# Editing a minibinder against a Schitoviridae head completion adaptor

The binder covers a patch of strands and loops on the head completion adaptor of Schitoviridae, where aromatic and aliphatic side chains lie among acidic ones. Every structure and outcome here is a computed prediction, not a laboratory measurement.

Target sequence: MDLDEIITDLSIGELQQHGWFMGTLDVNNKRKLIACINIGLTELYTRFPLLTRELTLIQVEGRTLYPIKVENTLVQGELPSYNKYIDYVLDYPFTGDLIRVLSVYDEEGNEIRLNDWTACPVVATPAMDVLEVPQPVVGDALFVIYQAKHPKIDESNTTLYLPLHLKPLLLAYVAYRVYSGGTTQEHIMLANTMLQKFELLCTQQINLGTENSNDYDRNIKPCMGGWV

Starting binder, 88 residues: GDRVLTFDELAGVGDPDVAEILDHLRENMRDPAVLGRFRWRYRPEEDEYYIGRASIEFIRDNLPAKQYFKFKFLLTRNPKVFLDPDDR

Predicted complex (target, then binder):
Amino acid sequence: MDLDEIITDLSIGELQQHGWFMGTLDVNNKRKLIACINIGLTELYTRFPLLTRELTLIQVEGRTLYPIKVENTLVQGELPSYNKYIDYVLDYPFTGDLIRVLSVYDEEGNEIRLNDWTACPVVATPAMDVLEVPQPVVGDALFVIYQAKHPKIDESNTTLYLPLHLKPLLLAYVAYRVYSGGTTQEHIMLANTMLQKFELLCTQQINLGTENSNDYDRNIKPCMGGWV
Amino acid sequence: GDRVLTFDELAGVGDPDVAEILDHLRENMRDPAVLGRFRWRYRPEEDEYYIGRASIEFIRDNLPAKQYFKFKFLLTRNPKVFLDPDDR
Repeated sequence: MDLDEIITDLSIGELQQHGWFMGTLDVNNKRKLIACINIGLTELYTRFPLLTRELTLIQVEGRTLYPIKVENTLVQGELPSYNKYIDYVLDYPFTGDLIRVLSVYDEEGNEIRLNDWTACPVVATPAMDVLEVPQPVVGDALFVIYQAKHPKIDESNTTLYLPLHLKPLLLAYVAYRVYSGGTTQEHIMLANTMLQKFELLCTQQINLGTENSNDYDRNIKPCMGGWV
Repeated sequence: GDRVLTFDELAGVGDPDVAEILDHLRENMRDPAVLGRFRWRYRPEEDEYYIGRASIEFIRDNLPAKQYFKFKFLLTRNPKVFLDPDDR
């Protein structure tokens, strides 16, 4: 699925009557549309666990709270330290695409029960993007599985990774965002209609039972499979 | 120069430093047939082995989670086995 396909579908459908498409779609309005598409992709990737990724967290001296941020990622050849503890040698470099932590595994491959203060070791999630290890074992790895955002779309990165059955949801949500930027009564009514359409479509997808499990063995795929 | 080895060719070398990784994969793969798609690049000048990211992704898809994360740990700590920077 490509960016130009999405723009074309919007122009003949949900945004057919919007002023951006009454003539040539100019560069500024295209950039605004791409921003709305990125917001819509994030909304879908949050509501449906379409992408899971992993990172490696190296426990370091003197730190019990581990924010999972790009600035804490090791560069090639760097040793772990108080502020540099996210490894990416075995994975793609961490881009800050984390929505929330899903699960954590130790060096023996055993899942650590999160937020269980009777466990050994204790690993907690005081925030969606923070791990807490009250008694760190310096040098030991924690393998973190997280729910990830869609890669950012721009003029250089135009590929959308979205199952075809979710495309109508994206189109409705993008139209909702675009009409929400208008001030006319017609735009307000259209924005509300598109949001209602989006929520109805989300409910229909849940009722069809098209959901991914966060069980790493069963459903870890590049994208969600189609269910009939 | 560098040589591309299949799983069976790599096992045939008999290098004890990689043997644990190979035994772990053979013993735990859900479908052993996927090992045939596995390619390692061997650099004899340094006595080093390079595994491509695509091979790691196949292993992830074909090991139970426990065994996959044990494999990641074994690979991370191995003194001879590295990610292939050129394999996309």

The binder's fifth helix lies across the target's Tyr105, Phe143 and Ile145, reaching loops around Leu90 and Glu108. Each mutant is built on the running best, initially the starting binder, and compared with it. Edited residues are the binder's, and the residues they touch are the target's.

## Phe69→Met and Phe73→Tyr

Phe69 rests on Tyr105, Phe143 and Ile145, and Phe73 on Glu107 and Phe143. The pair of edits is predicted to be very harmful. No reliable pose emerges, perhaps because both contacts with Phe143 are disturbed together.

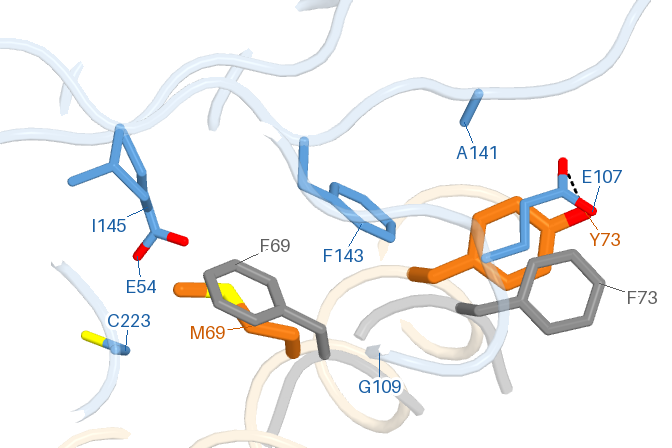
Phe69→Met and Phe73→Tyr near Glu107, Phe143 and Ile145, with old side chains gray, new ones orange and target residues blue. The close-ups each come from a single predicted structure, whose polar contacts are dashed; only those that persist from model to model count as bonds in the text.

## Lys66→Ala and Arg77→Ile

Lys66 hydrogen-bonds to Asn110 and the Glu108 backbone, while Arg77 forms a salt bridge with Glu107. This mutant is far inferior by the score. Its placement is uncertain, plausibly because neither replacement can make those polar bonds.

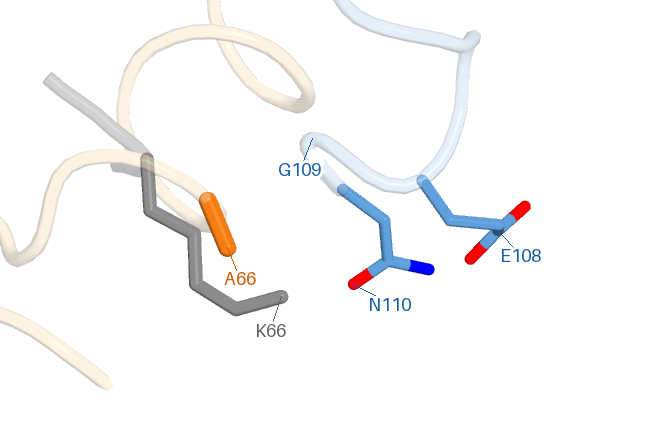
Lys66→Ala beside Glu108, Gly109 and Asn110.

## Phe58→Leu and Thr76→Leu

Phe58, in the fourth helix, has no lasting target contact, and Thr76 grazes Leu90. Together the edits are predicted to be helpful, making this the running best. The binder shifts, and Leu76 brushes Thr56, Ile58, Asp87, Ala141 and Phe143. Leucine may suit that largely nonpolar spot, though either edit could be responsible.

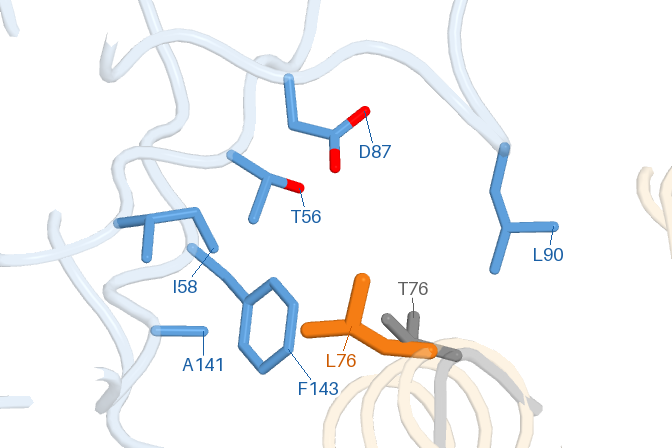
Thr76→Leu among Thr56, Ile58, Leu90 and Phe143.

## Phe69→Thr and Phe73→Arg

Both phenylalanines still lean on the target's Phe143. The score rates this mutant far inferior. The model cannot place it with confidence, and trading two rings for polar side chains probably leaves the hydrophobic surface poorly covered.

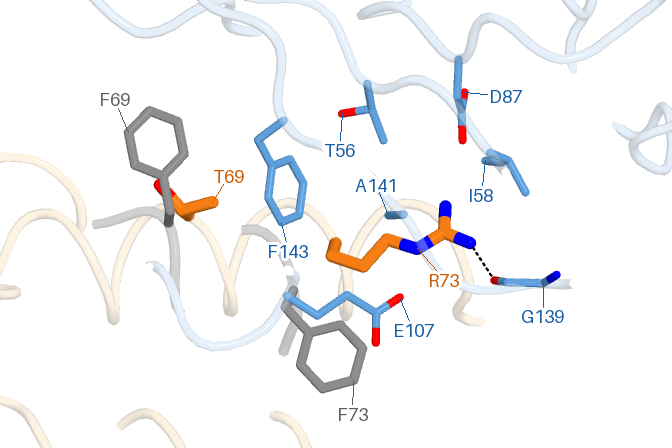
Phe69→Thr and Phe73→Arg near Glu107, Ala141 and Phe143.

## Phe38→Leu

Phe38 sits in a loop, with no regular target contact. The mutant is superior by the score and becomes the running best. The pose moves, but Leu38 also stays clear of the target, so contacts do not explain the gain.

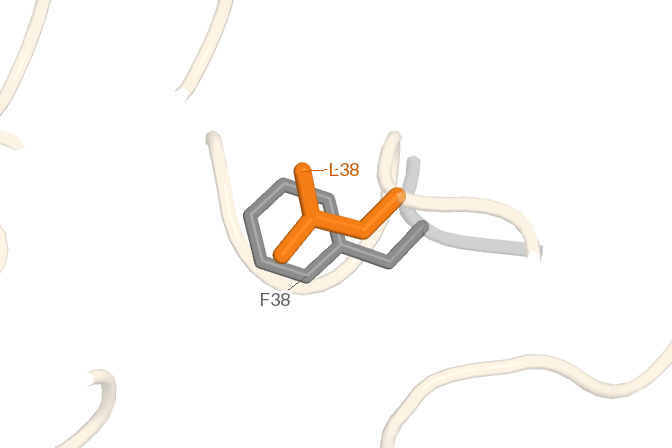
Phe38→Leu, with no target residue close enough to draw.

## Phe73→Lys

Phe73 lies against Glu107 and Phe143. The edit is predicted to be harmless, though it offers no gain and is not kept. Lysine retains both contacts and adds a salt bridge to Glu108, suggesting that its hydrocarbon stem can stand in for the ring.

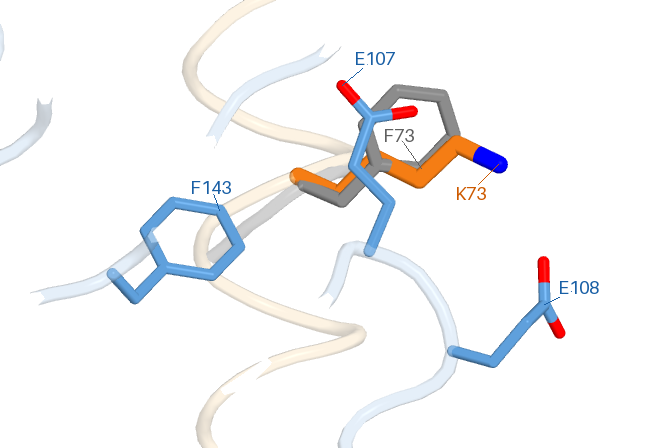
Phe73→Lys with Glu107, Glu108 and Phe143.

## Phe71→Arg

In the running best, Phe71 rests against Leu90. Arginine here is predicted to be very harmful. It makes no lasting contact, the binder moves, and the binder's Leu83 also loses Leu90. A charged group seems a poor partner for that leucine.

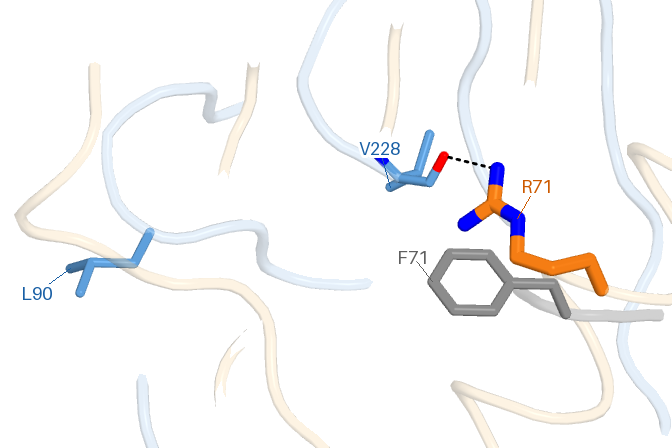
Phe71→Arg near Leu90 and Val228.

## Glu48→Arg

Glu48, on the third strand, has no consistent target partner. Reversing its charge is predicted to be harmless, and the running best stands. Arg48 finds no partner either, which may explain the tolerance, although the pose shifts and the binder's Leu76 gains contact with Leu90.

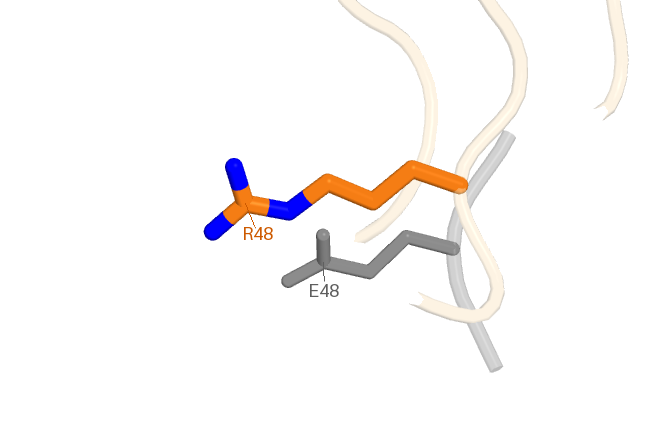
Glu48→Arg, too far from the target for any of its residues to appear.

## Ala65→Phe and Phe73→Met

Ala65 only skims Tyr105 and Gly109, while Phe73 contacts Glu107 and Phe143. By the score, the mutant is far inferior. Phe65 reaches Tyr105, Ile220, Lys221 and Pro222, but Met73 loses Phe143 and the binder's Leu83 loses Leu90. The added bulk may push the helix out of position, though neither edit is tested alone.

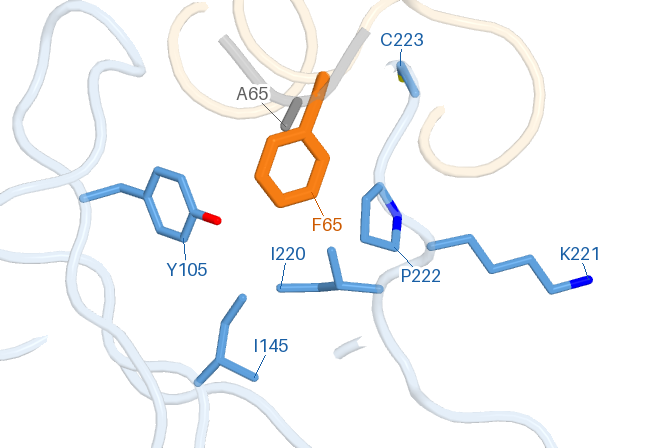
Ala65→Phe near Tyr105, Ile220, Lys221 and Pro222.

## Phe69→Leu and Asp87→Ser

Phe69 covers Tyr105, Phe143 and Ile145, whereas the binder's Asp87 has no stable target contact. The combination is predicted to be very harmful. No dependable pose results. Leucine may be unable to replace the flat ring, but the serine could contribute too.

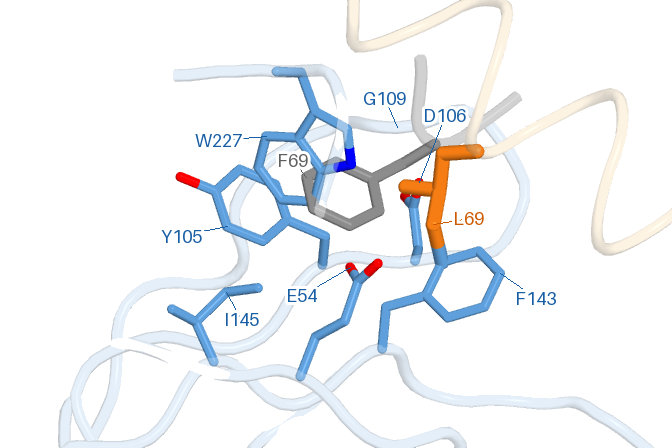
Phe69→Leu facing Tyr105, Phe143 and Ile145.

## Leu75→Val

Leu75 touches Leu90. Valine is about level by the score and is not adopted. It contacts both Val89 and Leu90, and the binder's Lys72 also reaches Val89, so a smaller hydrophobic group appears sufficient.

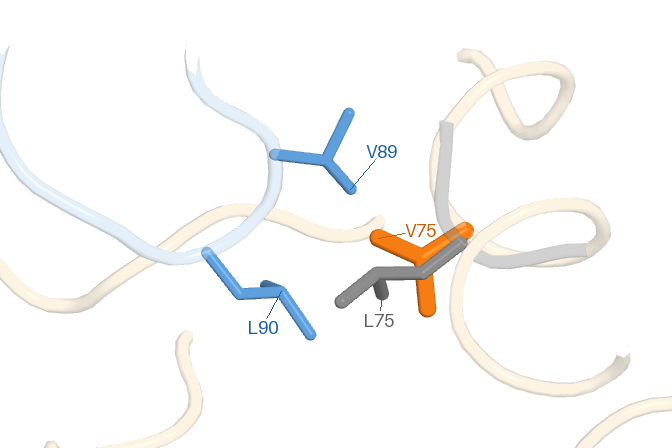
Leu75→Val beside Val89 and Leu90.

## Lys72→Trp and Leu76→Phe

Lys72 forms salt bridges with Glu54 and Asp91 and lies along Leu90 and Phe143, while Leu76 now touches Val89. This mutant proves far inferior by the score. The complex has no trustworthy arrangement, possibly through lost charge pairing, crowding by the rings, or both.

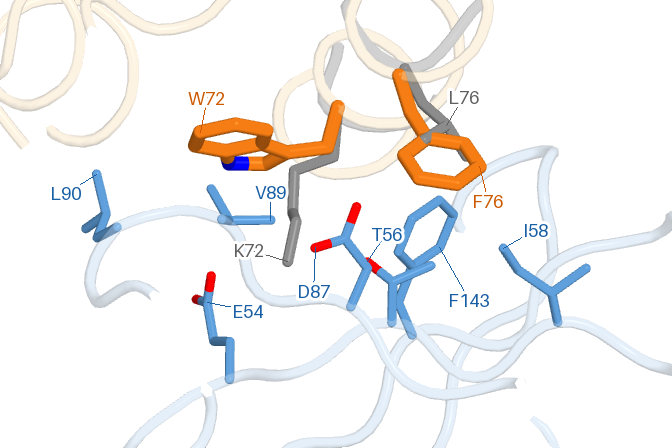
Lys72→Trp and Leu76→Phe near Glu54, Val89, Leu90 and Phe143.

## Arg77→Met and Leu83→Ala

Arg77 pairs with Glu107 and hydrogen-bonds to the Gly139 backbone, and Leu83, on the fourth strand, touches Leu90. The edits are predicted to be harmful, though not drastically. Ala83 keeps Leu90, but Met77 loses both partners, the likelier cause. In the shifted pose, new contacts from the binder's Arg53 to Tyr92 and its Arg60 to Asn219 apparently do not compensate.

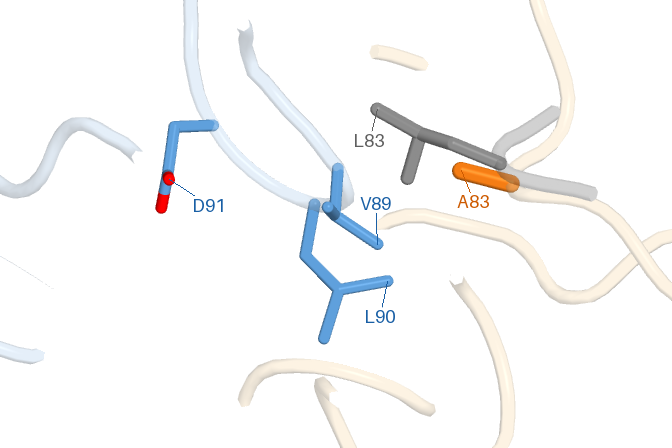
Leu83→Ala near Val89, Leu90 and Asp91.

## Glu57→Tyr and Lys66→His

Glu57 has no persistent contact in the running best, while Lys66 bonds to Glu108 and Asn110 and lies against Gly109. The score finds the mutant far inferior. The binder shifts, Tyr57 meets Arg218, and His66 retains only Gly109. Histidine may be too short for the hydrogen bonds, though the tyrosine could share the blame.

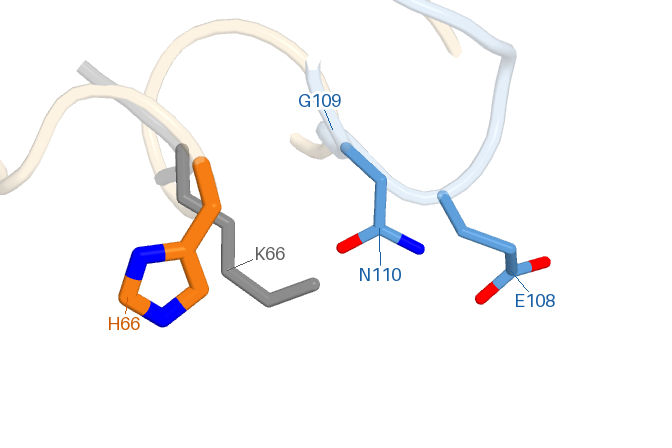
Lys66→His at Glu108, Gly109 and Asn110.

## Phe71→Tyr and Leu76→His

Phe71 contacts Leu90, and Leu76 contacts Val89. Changing both is predicted to be very harmful. Tyr71 loses its contact, His76 settles on the target's Asp87 and Leu90, and the displaced binder's Tyr68 stops resting on Glu54. Added polarity probably suits this hydrophobic edge poorly.

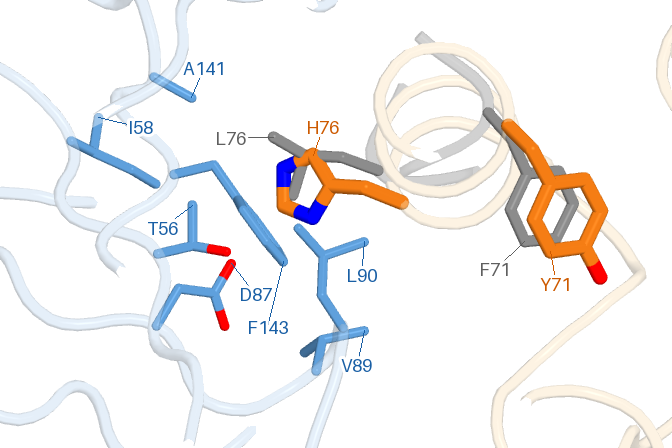
Phe71→Tyr and Leu76→His near the target's Asp87, Val89 and Leu90.

## Phe73→Leu

Phe73 again starts out against Glu107 and Phe143. Leucine is predicted to be harmless, leaving the running best unchanged. Both contacts survive and the binder's Leu83 picks up Val89, further evidence that position 73 does not need a ring.

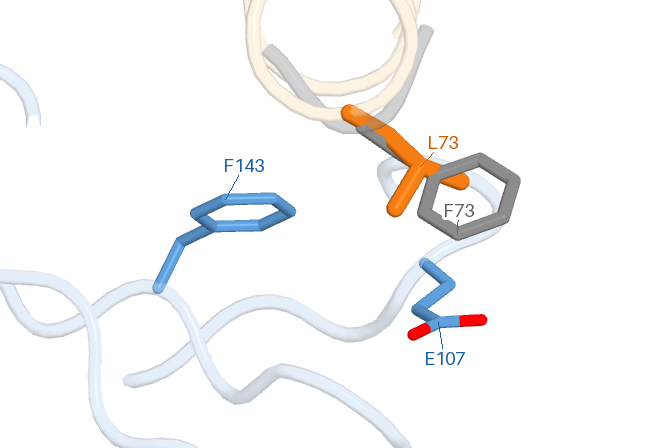
Phe73→Leu against Glu107 and Phe143.

## Glu57→Ala and Phe69→Met

Glu57 lacks a steady partner, while Phe69 spans Tyr105, Phe143 and Ile145. The result is far inferior by the score. No convincing pose appears. This happens whenever Phe69 is replaced, which points to its ring, although a second edit is always present.

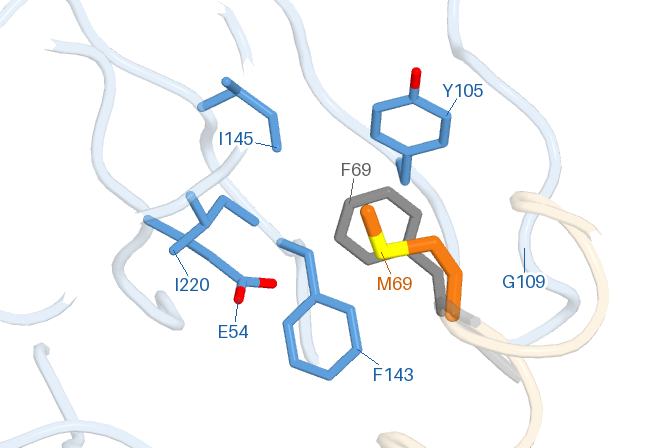
Phe69→Met near Tyr105, Phe143 and Ile145.

## Tyr68→Phe and Leu83→Pro

Tyr68 rests on Glu54 and hydrogen-bonds to it, and Leu83 touches Leu90. The pair is predicted to be helpful and is kept. Phe68 only grazes Glu54, while Pro83 contacts Val89 and Leu90. As the binder shifts, its Arg60 forms a salt bridge with Glu54, its Glu57 hydrogen-bonds to Tyr92, and its Leu76 meets Leu90. Removing the hydroxyl may free Glu54 for the arginine, but the two edits' effects cannot be separated.

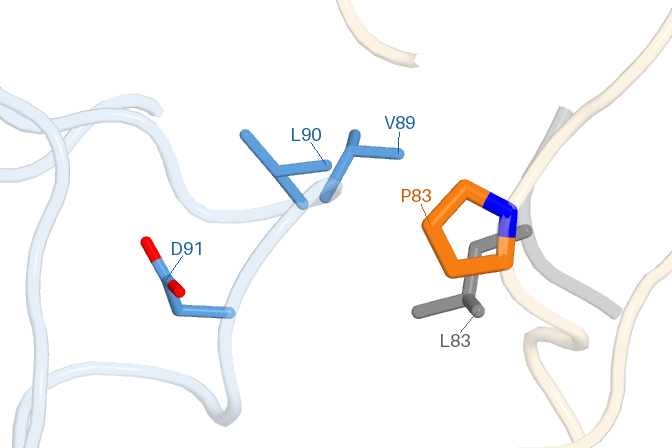
Leu83→Pro beside Val89, Leu90 and Asp91.

## The final design

The overall best is this last mutant, carrying Phe38→Leu, Phe58→Leu, Tyr68→Phe, Thr76→Leu and Leu83→Pro. It is far superior to the starting binder by the score, and its interface is modelled with confidence.

Final sequence: GDRVLTFDELAGVGDPDVAEILDHLRENMRDPAVLGRLRWRYRPEEDEYYIGRASIELIRDNLPAKQFFKFKFLLLRNPKVFPDPDDR

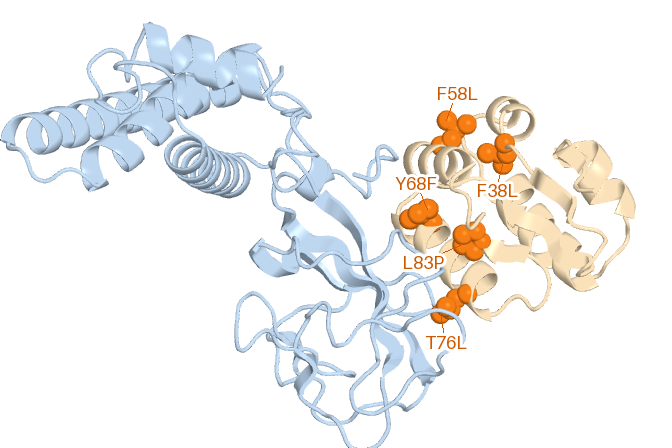
The final complex, with the target pale blue, the binder pale orange and the changed side chains as orange spheres.

## What this target wants

The predictions favor a hydrophobic center, with binder Phe69 on the target's Tyr105, Phe143 and Ile145. Binder position 73 is more permissive, accepting phenylalanine, leucine or lysine against Phe143. The target's Val89 and Leu90 favor nonpolar partners: phenylalanine at binder position 71, leucine or valine at 75, leucine at 76 and proline at 83.

Around these, the predictions favor long, positively charged side chains. Binder Lys66 bonds to the Glu108 loop, Lys70 pairs with Glu108, Lys72 with Glu54 and Asp91, Arg77 with Glu107, and Arg60 with Glu54. Binder Arg53 bonds to the backbone from Val89 to Asp91, and Glu57 to Tyr92.

The predictions argue against more polar side chains at binder position 71. On the weaker evidence of paired edits, they also discourage replacing Phe69, removing the charge at 66, 72 or 77, and placing rings at 65 or 76.